# Minibinder variants against a THEM6-like protein from Ruditapes philippinarum

Target sequence (possibly one domain of the protein): MHGFSVGGEREGFLCLPTDTDFNLLLTERCLLRECDFALLKFWTENYVYDALSSRKAELLQSGRYTCFKYPIRVFEGFDIVTKISFIDEKSFYVTQSILRNADKCLCATVLSVHQIVGTKMSTLLGSKSTTLNKSEFENVVITFQEFHSDYFKQVKDSWKGV

Starting binder, 86 residues: GYHINMYFGNPKAQRIFDETKRIADELVRLVKNGIPPDPEGMLERVRELKKEAEENKDEFDYPTYKLLMVFIEHVEEVLEEMIEES

Computed backbone of the complex, before any changes:
């Protein structure tokens, strides 16, 4: 049980027709919007916004890395599980896993970078030792590697003539 | 189908990713349409991008560098395998 590295927060969502393209598939734009809502709730419920406000500090999202593997269709339910996967001197690195409810398939993974402005991470958290857990981040890396392998599998199969 | 898309906050990391992805997407397109790719030429470019990422490692945070390199190295490996089997 580690501080921010323990436990994800799950939020449930439903893909509505207004969230889809003409193929009735959830758009990347709409999925990322839901990821943003889940982040907002995550920072609020974990009192991170409160801690930042007391120090006149802010979060600035400085990056986002998204891999999409499987579509989510209109009227399908999905969960976004939000957890902190890495912390360094400047930033929180938050991983969001998008799980389709019907089969619990991991359909997408989003990593977002949230830079602290106006204070230091050690001041905010009270300990530097919690900021660098590379072994926890390696699970995120493995997930991205698996997505890349699956993306290229069709190419490899076609190239070999199978 | 599915796709890979990454948005990096660092403009240099973004450019390197975008160029690598363009090569990967072109490879996928050519193979799916039965058009022979030029894997040696593609690999040469991917290796230039890999070198650029490594040379600028200190400008990237650790997760940015790691995820960028994982993607580049995977494209490199695919191209190397195609060359070895030709």
């Amino acid at each position: 049980m580690h501080g921010f590295s323990v436990g994800g927060e799950r939020e449930g969502f439903l893909c509505l027709p207004t969230d889809t393209d003409f193929n009735l598939l959830l758009t990347e734009r709409c999925l990322l919007r839901e990821c943003d809502f889940a982040l907002l709730k995550f920072w609020t419920e974990n009192y991170v916004y409160d801690a930042l406000s007391s120090r006149k500090a802010e979060l600035l999202q400085s990056g986002r890395y998204t891999c999409f593997k499987y579509p989510i269709r209109v009227f399908e339910g999905f969960d976004i599980v939000t957890k902190i996967s890495f912390i360094d001197e400047k930033s929180f690195y938050v991983t969001q896993s998008i799980l389709r409810n019907a089969d619990k398939c991991l359909c997408a993974t989003v990593l977002s970078v949230h830079q602290i402005v106006g204070t230091k991470m050690s001041t905010l958290l009270g300990s530097k030792s919690t900021t660098l857990n590379k072994s926890e981040f390696e699970n995120v890396v493995i997930t991205f590697q698996e997505f890349h392998s699956d993306y290229f599998k069709q190419v490899k199969d076609s190239w070999k003539g199978v | 189908g599915y796709h890979i898309n990454m948005y990096f906050g660092n403009p240099k990391a973004q450019r390197i990713f975008d160029e690598t992805k363009r090569i990967a997407d072109e490879l996928v397109r050519l193979v799916k349409n039965g058009i022979p790719p030029d894997p040696e030429g593609m690999l040469e470019r991917v290796r230039e991008l890999k070198k650029e990422a490594e040379e600028n490692k200190d400008e990237f945070d650790y997760p940015t560098y790691k995820l960028l390199m994982v993607f580049i190295e995977h494209v490199e490996e695919v191209l190397e395998e195609m060359i070895e089997e030709s």

The site combined a target strand, S62 to F68, with a helical stretch, F137 to K160, rich in aromatic residues. The binder's first strand paired with the target strand, while its first and third helices lay against the helical stretch. All structures and binding effects here were computed, not measured. Swaps always refer to the binder, and each variant was compared with the working design, the best so far.

## 1. P37M/L67Y

Binder loop residue P37 had rested on target W159, and L67, in helix 3, sat among target Y65, F137, V141 and F144. Predicted affinity fell sharply, and no reliable pose emerged. Tyrosine may have been too large and polar for that hydrophobic pocket, though P37M could also have been responsible.

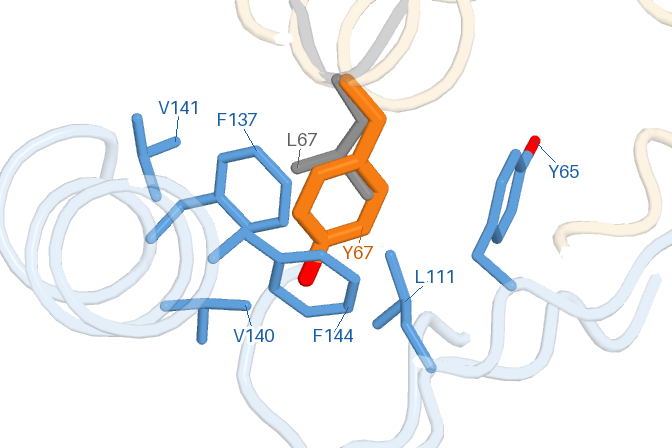
L67Y laid onto the earlier pose near target Y65, F137 and F144, with the old side chain gray, the new one orange and target residues blue. Throughout, dashed lines are the polar contacts of just the one model drawn; some don't hold up in repeat predictions, and the text doesn't count them.

## 2. I4Y/D25V/L27K/K32R

The binder's strand residue I4 had touched target H148 and Y151. In helix 1, D25 hydrogen-bonded to target Y151, K32 grazed target Q154, and L27 had no lasting contact. The calculation strongly disfavored the variant. It could not be placed with confidence, so the cause stayed unclear.

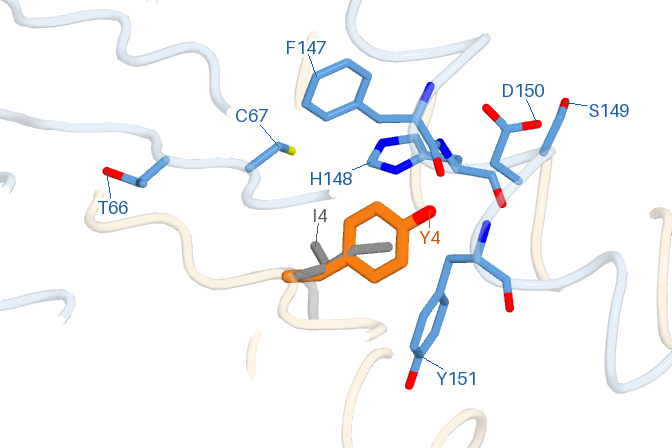
I4Y laid onto the earlier pose near target C67, H148 and Y151.

## 3. L67F/E85D

Binder L67 had occupied the aromatic pocket, and E85, at the end of helix 3, formed a salt bridge with target K160. The modelled interaction got weaker. D85 kept the bridge and F67 also reached target L111, but binder M6, D61 and Y62 each lost a contact. The larger ring may have displaced its neighbors.

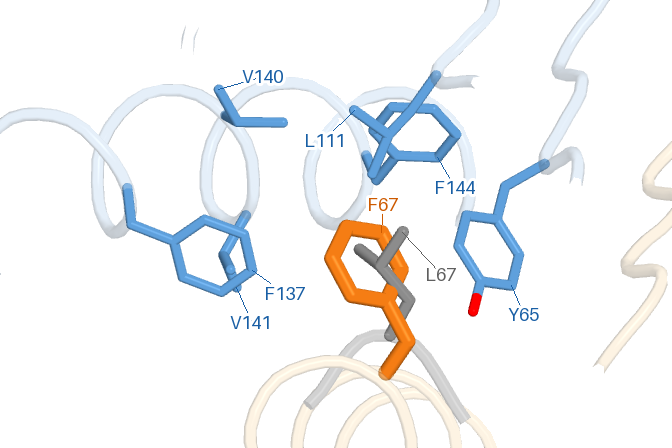
L67F among target Y65, L111, F137, V141 and F144.

## 4. Y7N/D61K/P63G/T64F

Binder Y7 had paired with the backbone of target R64, and loop residue D61 hydrogen-bonded to target Y93. Early in helix 3, P63 met target F86, Y93 and F137, while T64 hydrogen-bonded to target Y65. By the model, this variant was less likely to bind. Its pose was uncertain, and no single swap could be blamed.

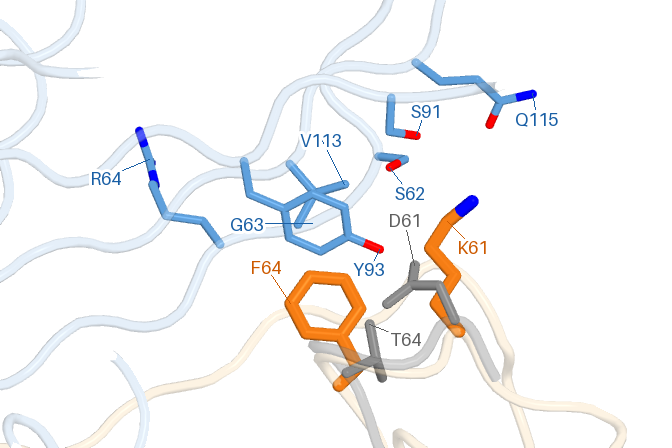
T64F and D61K near target R64, Y93 and V113.

## 5. D25M/V28I

In binder helix 1, D25 had hydrogen-bonded to target Y151, and V28 lay against target Y151 and V155. Predicted affinity was lower. I28 added target F152, but M25 could not keep the hydrogen bond, and binder Y62 and P63 left target F86. A bulkier helix face may have tilted the binder.

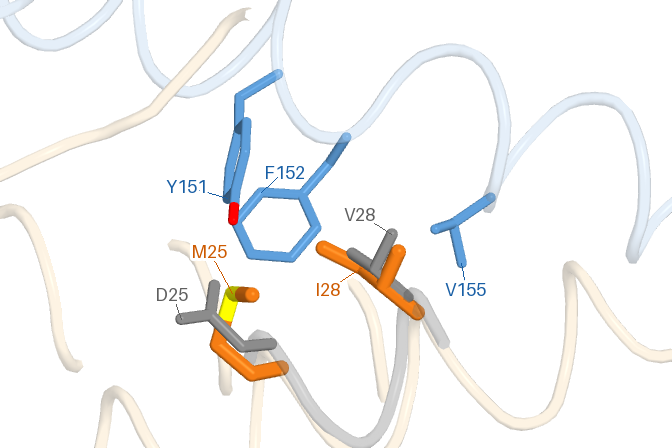
V28I and D25M beside target Y151, F152 and V155.

## 6. T64I

Binder T64 had leaned on target Y65 and hydrogen-bonded to it. The calculation favored the swap, and it entered the working design. I64 only brushed target Y93 and V113, while binder Y2, I4 and L27 gained contacts. The benefit may have come from a small resettling of the binder, and the hydrogen bond appeared dispensable.

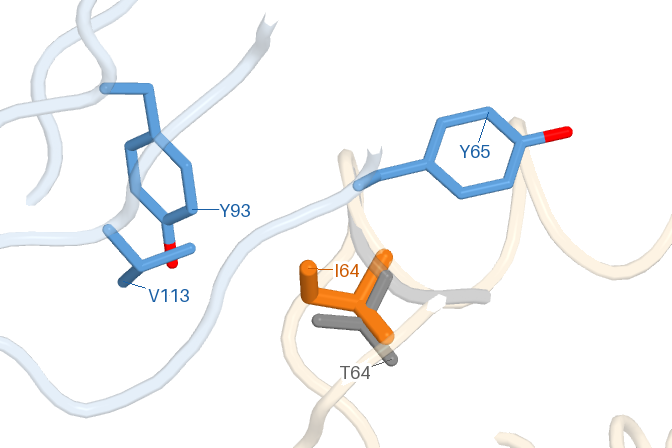
T64I near target Y65, Y93 and V113.

## 7. V70H

Binder V70, midway along helix 3, had rested against target Q145. The variant was expected to be a much weaker binder. H70 touched target V141 as well, but binder Y2, I4 and Y62 lost contacts with target C67, Y65 and F137, respectively. A larger, polar ring probably fitted poorly between the helices.

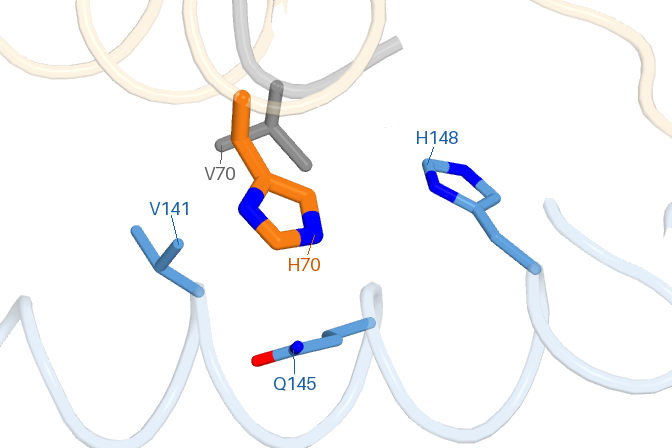
V70H beside target V141, Q145 and H148.

## 8. M82I

Late in helix 3, binder M82 had lain on target W159, with a backbone hydrogen bond to it. Predicted affinity was essentially unchanged, and the working design kept methionine. I82 still covered the ring without that bond, suggesting that either hydrophobic side chain sufficed.

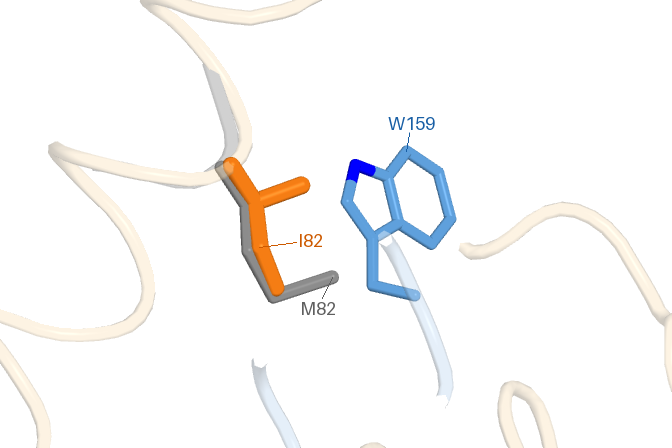
M82I against target W159.

## 9. Y7H/G9I/P39L/K66R

Binder Y7 and G9 had paired with the backbones of target R64 and S62. P39, in helix 2, had no regular partner, and K66, in helix 3, lay across target F137 and V141. The modelled interaction got stronger, and all four swaps were kept. Backbone pairing survived, I9 added packing against target S62, L39 reached target W159, and R66 formed a salt bridge with target E138. Any of these could have helped.

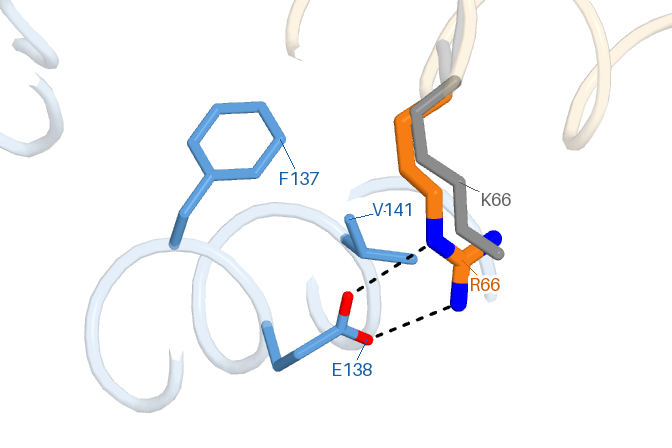
K66R beside target F137, E138 and V141.

## 10. V78A/E81D

In binder helix 3, V78 had touched target F152 and K156, and E81 formed a salt bridge with that lysine. Predicted affinity rose, so both swaps were carried forward. A78 retained target F152, D81 retained the bridge, and binder H74 and M82 gained target Q145 and K156. Shorter side chains may have let the helices sit closer.

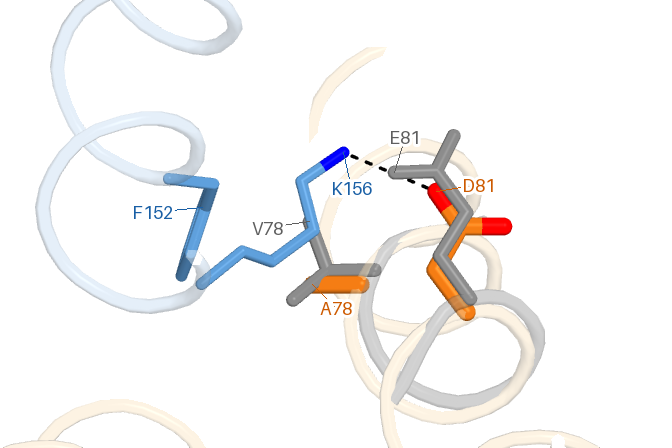
V78A and E81D facing target F152 and K156.

## 11. P36A/E85S

Binder loop residue P36 had skimmed target W159, and E85 now only rested against target K160. The calculation scarcely distinguished this variant from the working design, which stayed unchanged. A36 met target V162, while S85 left target K160, suggesting that this edge contributed little.

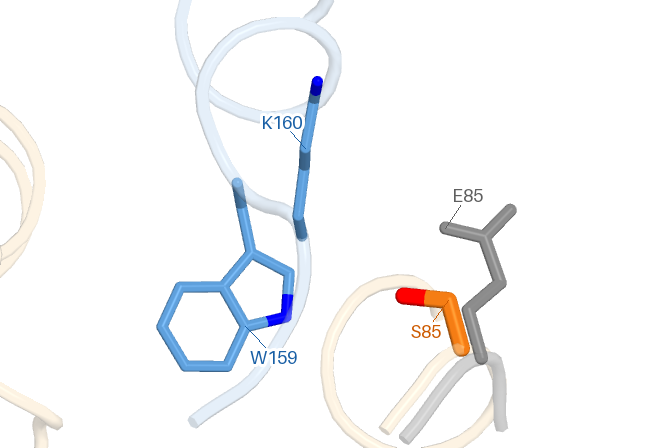
E85S near target W159 and K160.

## 12. Y2L/I4F/M6R/R66M

Binder Y2 had nestled among target C67, F147, H148 and Y151, hydrogen-bonding to H148. I4 touched target Y65 and H148, M6 touched target Y65, and R66 bridged to target E138. Binding became far less likely, by the model. L2 shifted toward target F68 and K69 without the hydrogen bond, F4 took up target C67 and Y151, and R6 bonded to the backbone of target T66. M66 kept only target F137. Disturbed packing along the strand was a plausible cause.

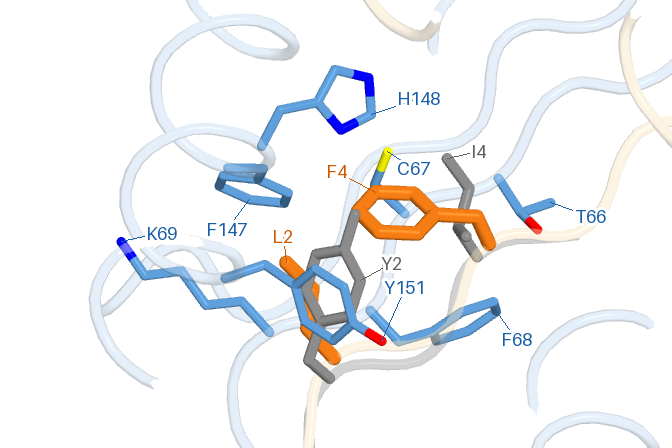
Y2L and I4F near target C67, F68, H148 and Y151.

## 13. R66V/L68R

Binder R66 had covered target F137 and V141 while bridging to E138, and L68, also in helix 3, grazed target Y65. The variant was predicted to bind more strongly and became the working design. V66 kept both hydrophobic contacts without the bridge, and R68 remained marginal. Binder F8 and F71 gained target V113 and F152, but the contacts gave no clear explanation.

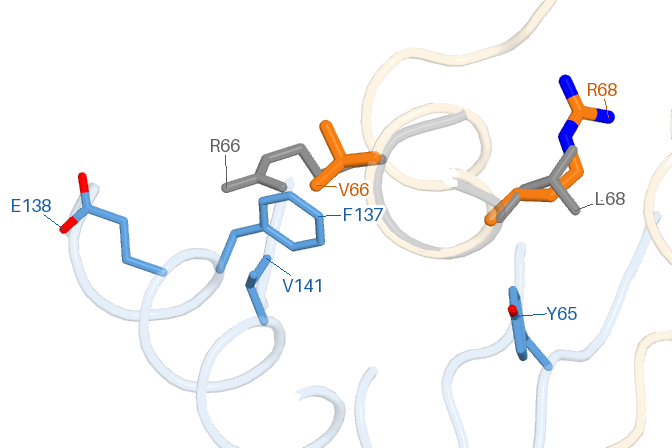
R66V and L68R near target Y65, F137, E138 and V141.

## 14. H3S/L67I

Binder strand residue H3 had paired with target F68 and hydrogen-bonded to target E28, while L67 filled its pocket as far as target L111. Predicted affinity dropped. S3 preserved the histidine's contacts, whereas I67 lost target L111 and a backbone hydrogen bond to target Y65. Isoleucine's branching near the backbone was the likelier problem.

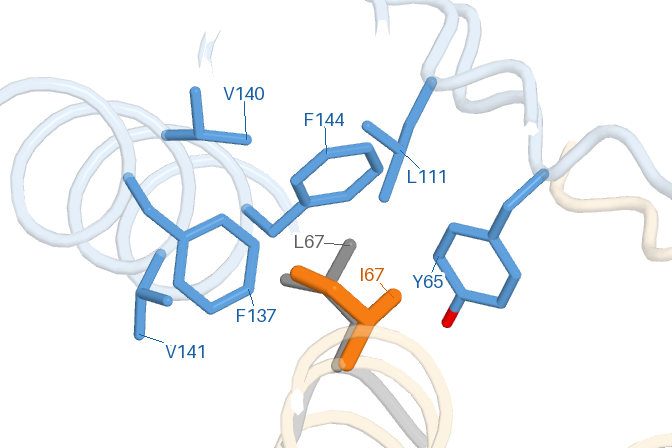
L67I among target Y65, L111, F137, V141 and F144.

## 15. V70S/V75A

In helix 3, binder V70 had met target Q145, and V75 met target F152. The calculation disfavored the pair. A75 still touched its partner, but S70 traded its packing for a hydrogen bond to target H148, which binder Y2 no longer contacted. The new bond apparently did not repay these losses.

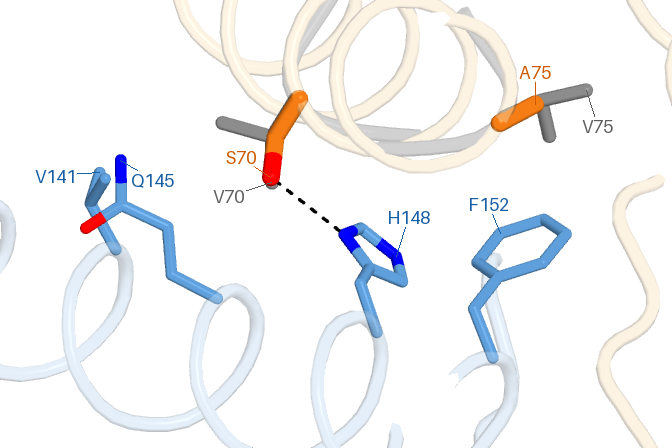
V70S and V75A near target Q145, H148 and F152.

## 16. V28A/V70S

Binder V28 had lain against target Y151 and V155, and V70 against target Q145. The modelled interaction got much weaker. Both smaller residues hardly reached those partners, and binder I4, F8 and F17 also lost contacts. Trimming both helices may have left the interface underpacked.

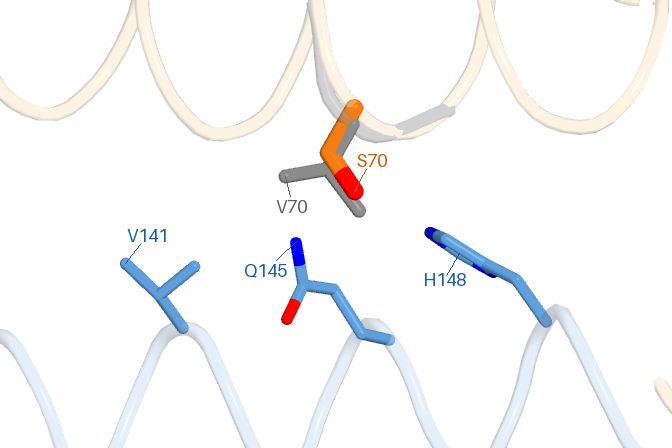
V70S near target V141, Q145 and H148.

## 17. K57R/V70S

Binder K57, in helix 2, had no persistent target contact, while V70 rested on target Q145. Predicted affinity was far lower. R57 stayed off the interface, and S70 only skimmed target Q145 and H148. Serine 70, shared by three disfavored variants, was the probable cause, though it was never tried alone.

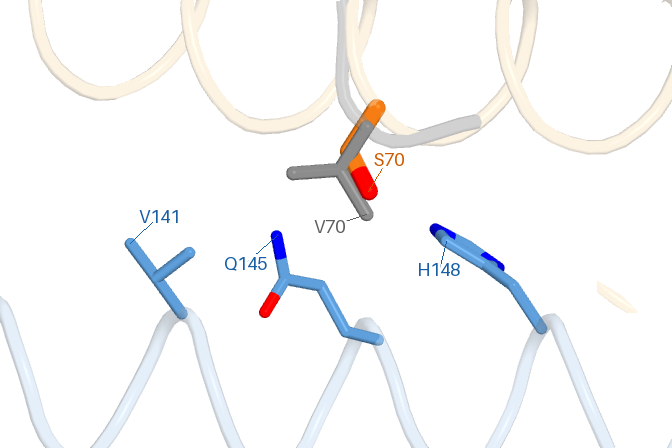
V70S beside target V141, Q145 and H148.

## 18. H3S/V28A/I64G/V66R

Binder H3 had bonded to target E28 and F68, and V28 touched target Y151 and V155. I64 met target V113, and V66 covered target F137 and V141. The calculation favored the combination, and all four swaps were kept. S3 retained the backbone pairing while binder N5 took over target E28. A28 and G64 made little contact, and R66 restored the bridge to target E138. No swap could be credited alone, but H3S and V28A were evidently tolerated, which pointed further toward L67I and V70S in variants 14 and 16.

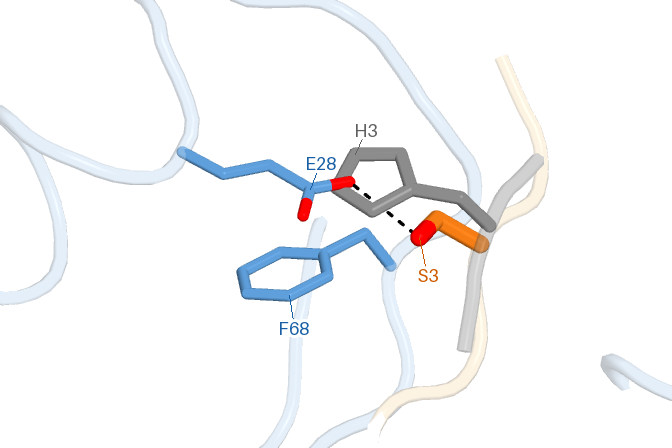
H3S beside target E28 and F68.

## The resulting design

Variant 18 was the best overall, with a confidently modelled interface and a predicted affinity far above the starting binder's.

Final sequence: GYSINMHFINPKAQRIFDETKRIADELARLVKNGIPPDLEGMLERVRELKKEAEENKDEFDYPGYRLRMVFIEHVEEALEDMIEES

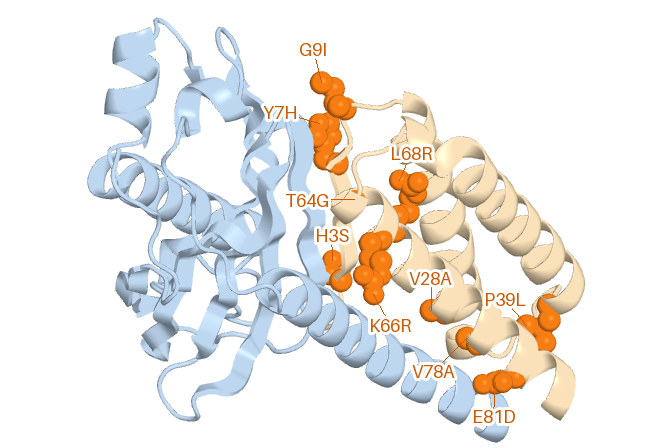
The final complex, with the target pale blue, the binder pale orange and side chains that differ from the start as orange spheres.

## What the predictions favored

The predictions favored a binder strand paired with target S62 to F68, with binder Y2 tucked against target F147, H148 and Y151. Side chains at binder positions 3 and 7 could vary, probably because their backbones did the pairing.

Helix 3 carried most of the packing. Binder L67 suited the pocket of target Y65, F137, V141 and F144, and V70 suited the spot beside target Q145. Variants with aromatics or isoleucine at 67, or histidine or serine at 70, were all disfavored, though only V70H was tested alone. Position 66 accepted arginine or valine over target F137 and V141, so its salt bridge appeared optional.

Farther along, the favored design placed small A78 against target F152, acidic D81 by target K156, and nonpolar P37, L39 and M82 around target W159. Binder F71 and H74 covered target H148 and F152 but were never varied. Overall, the calculation favored snug nonpolar packing, and it disfavored extra bulk or polarity at binder positions 67 and 70 even when that added a contact.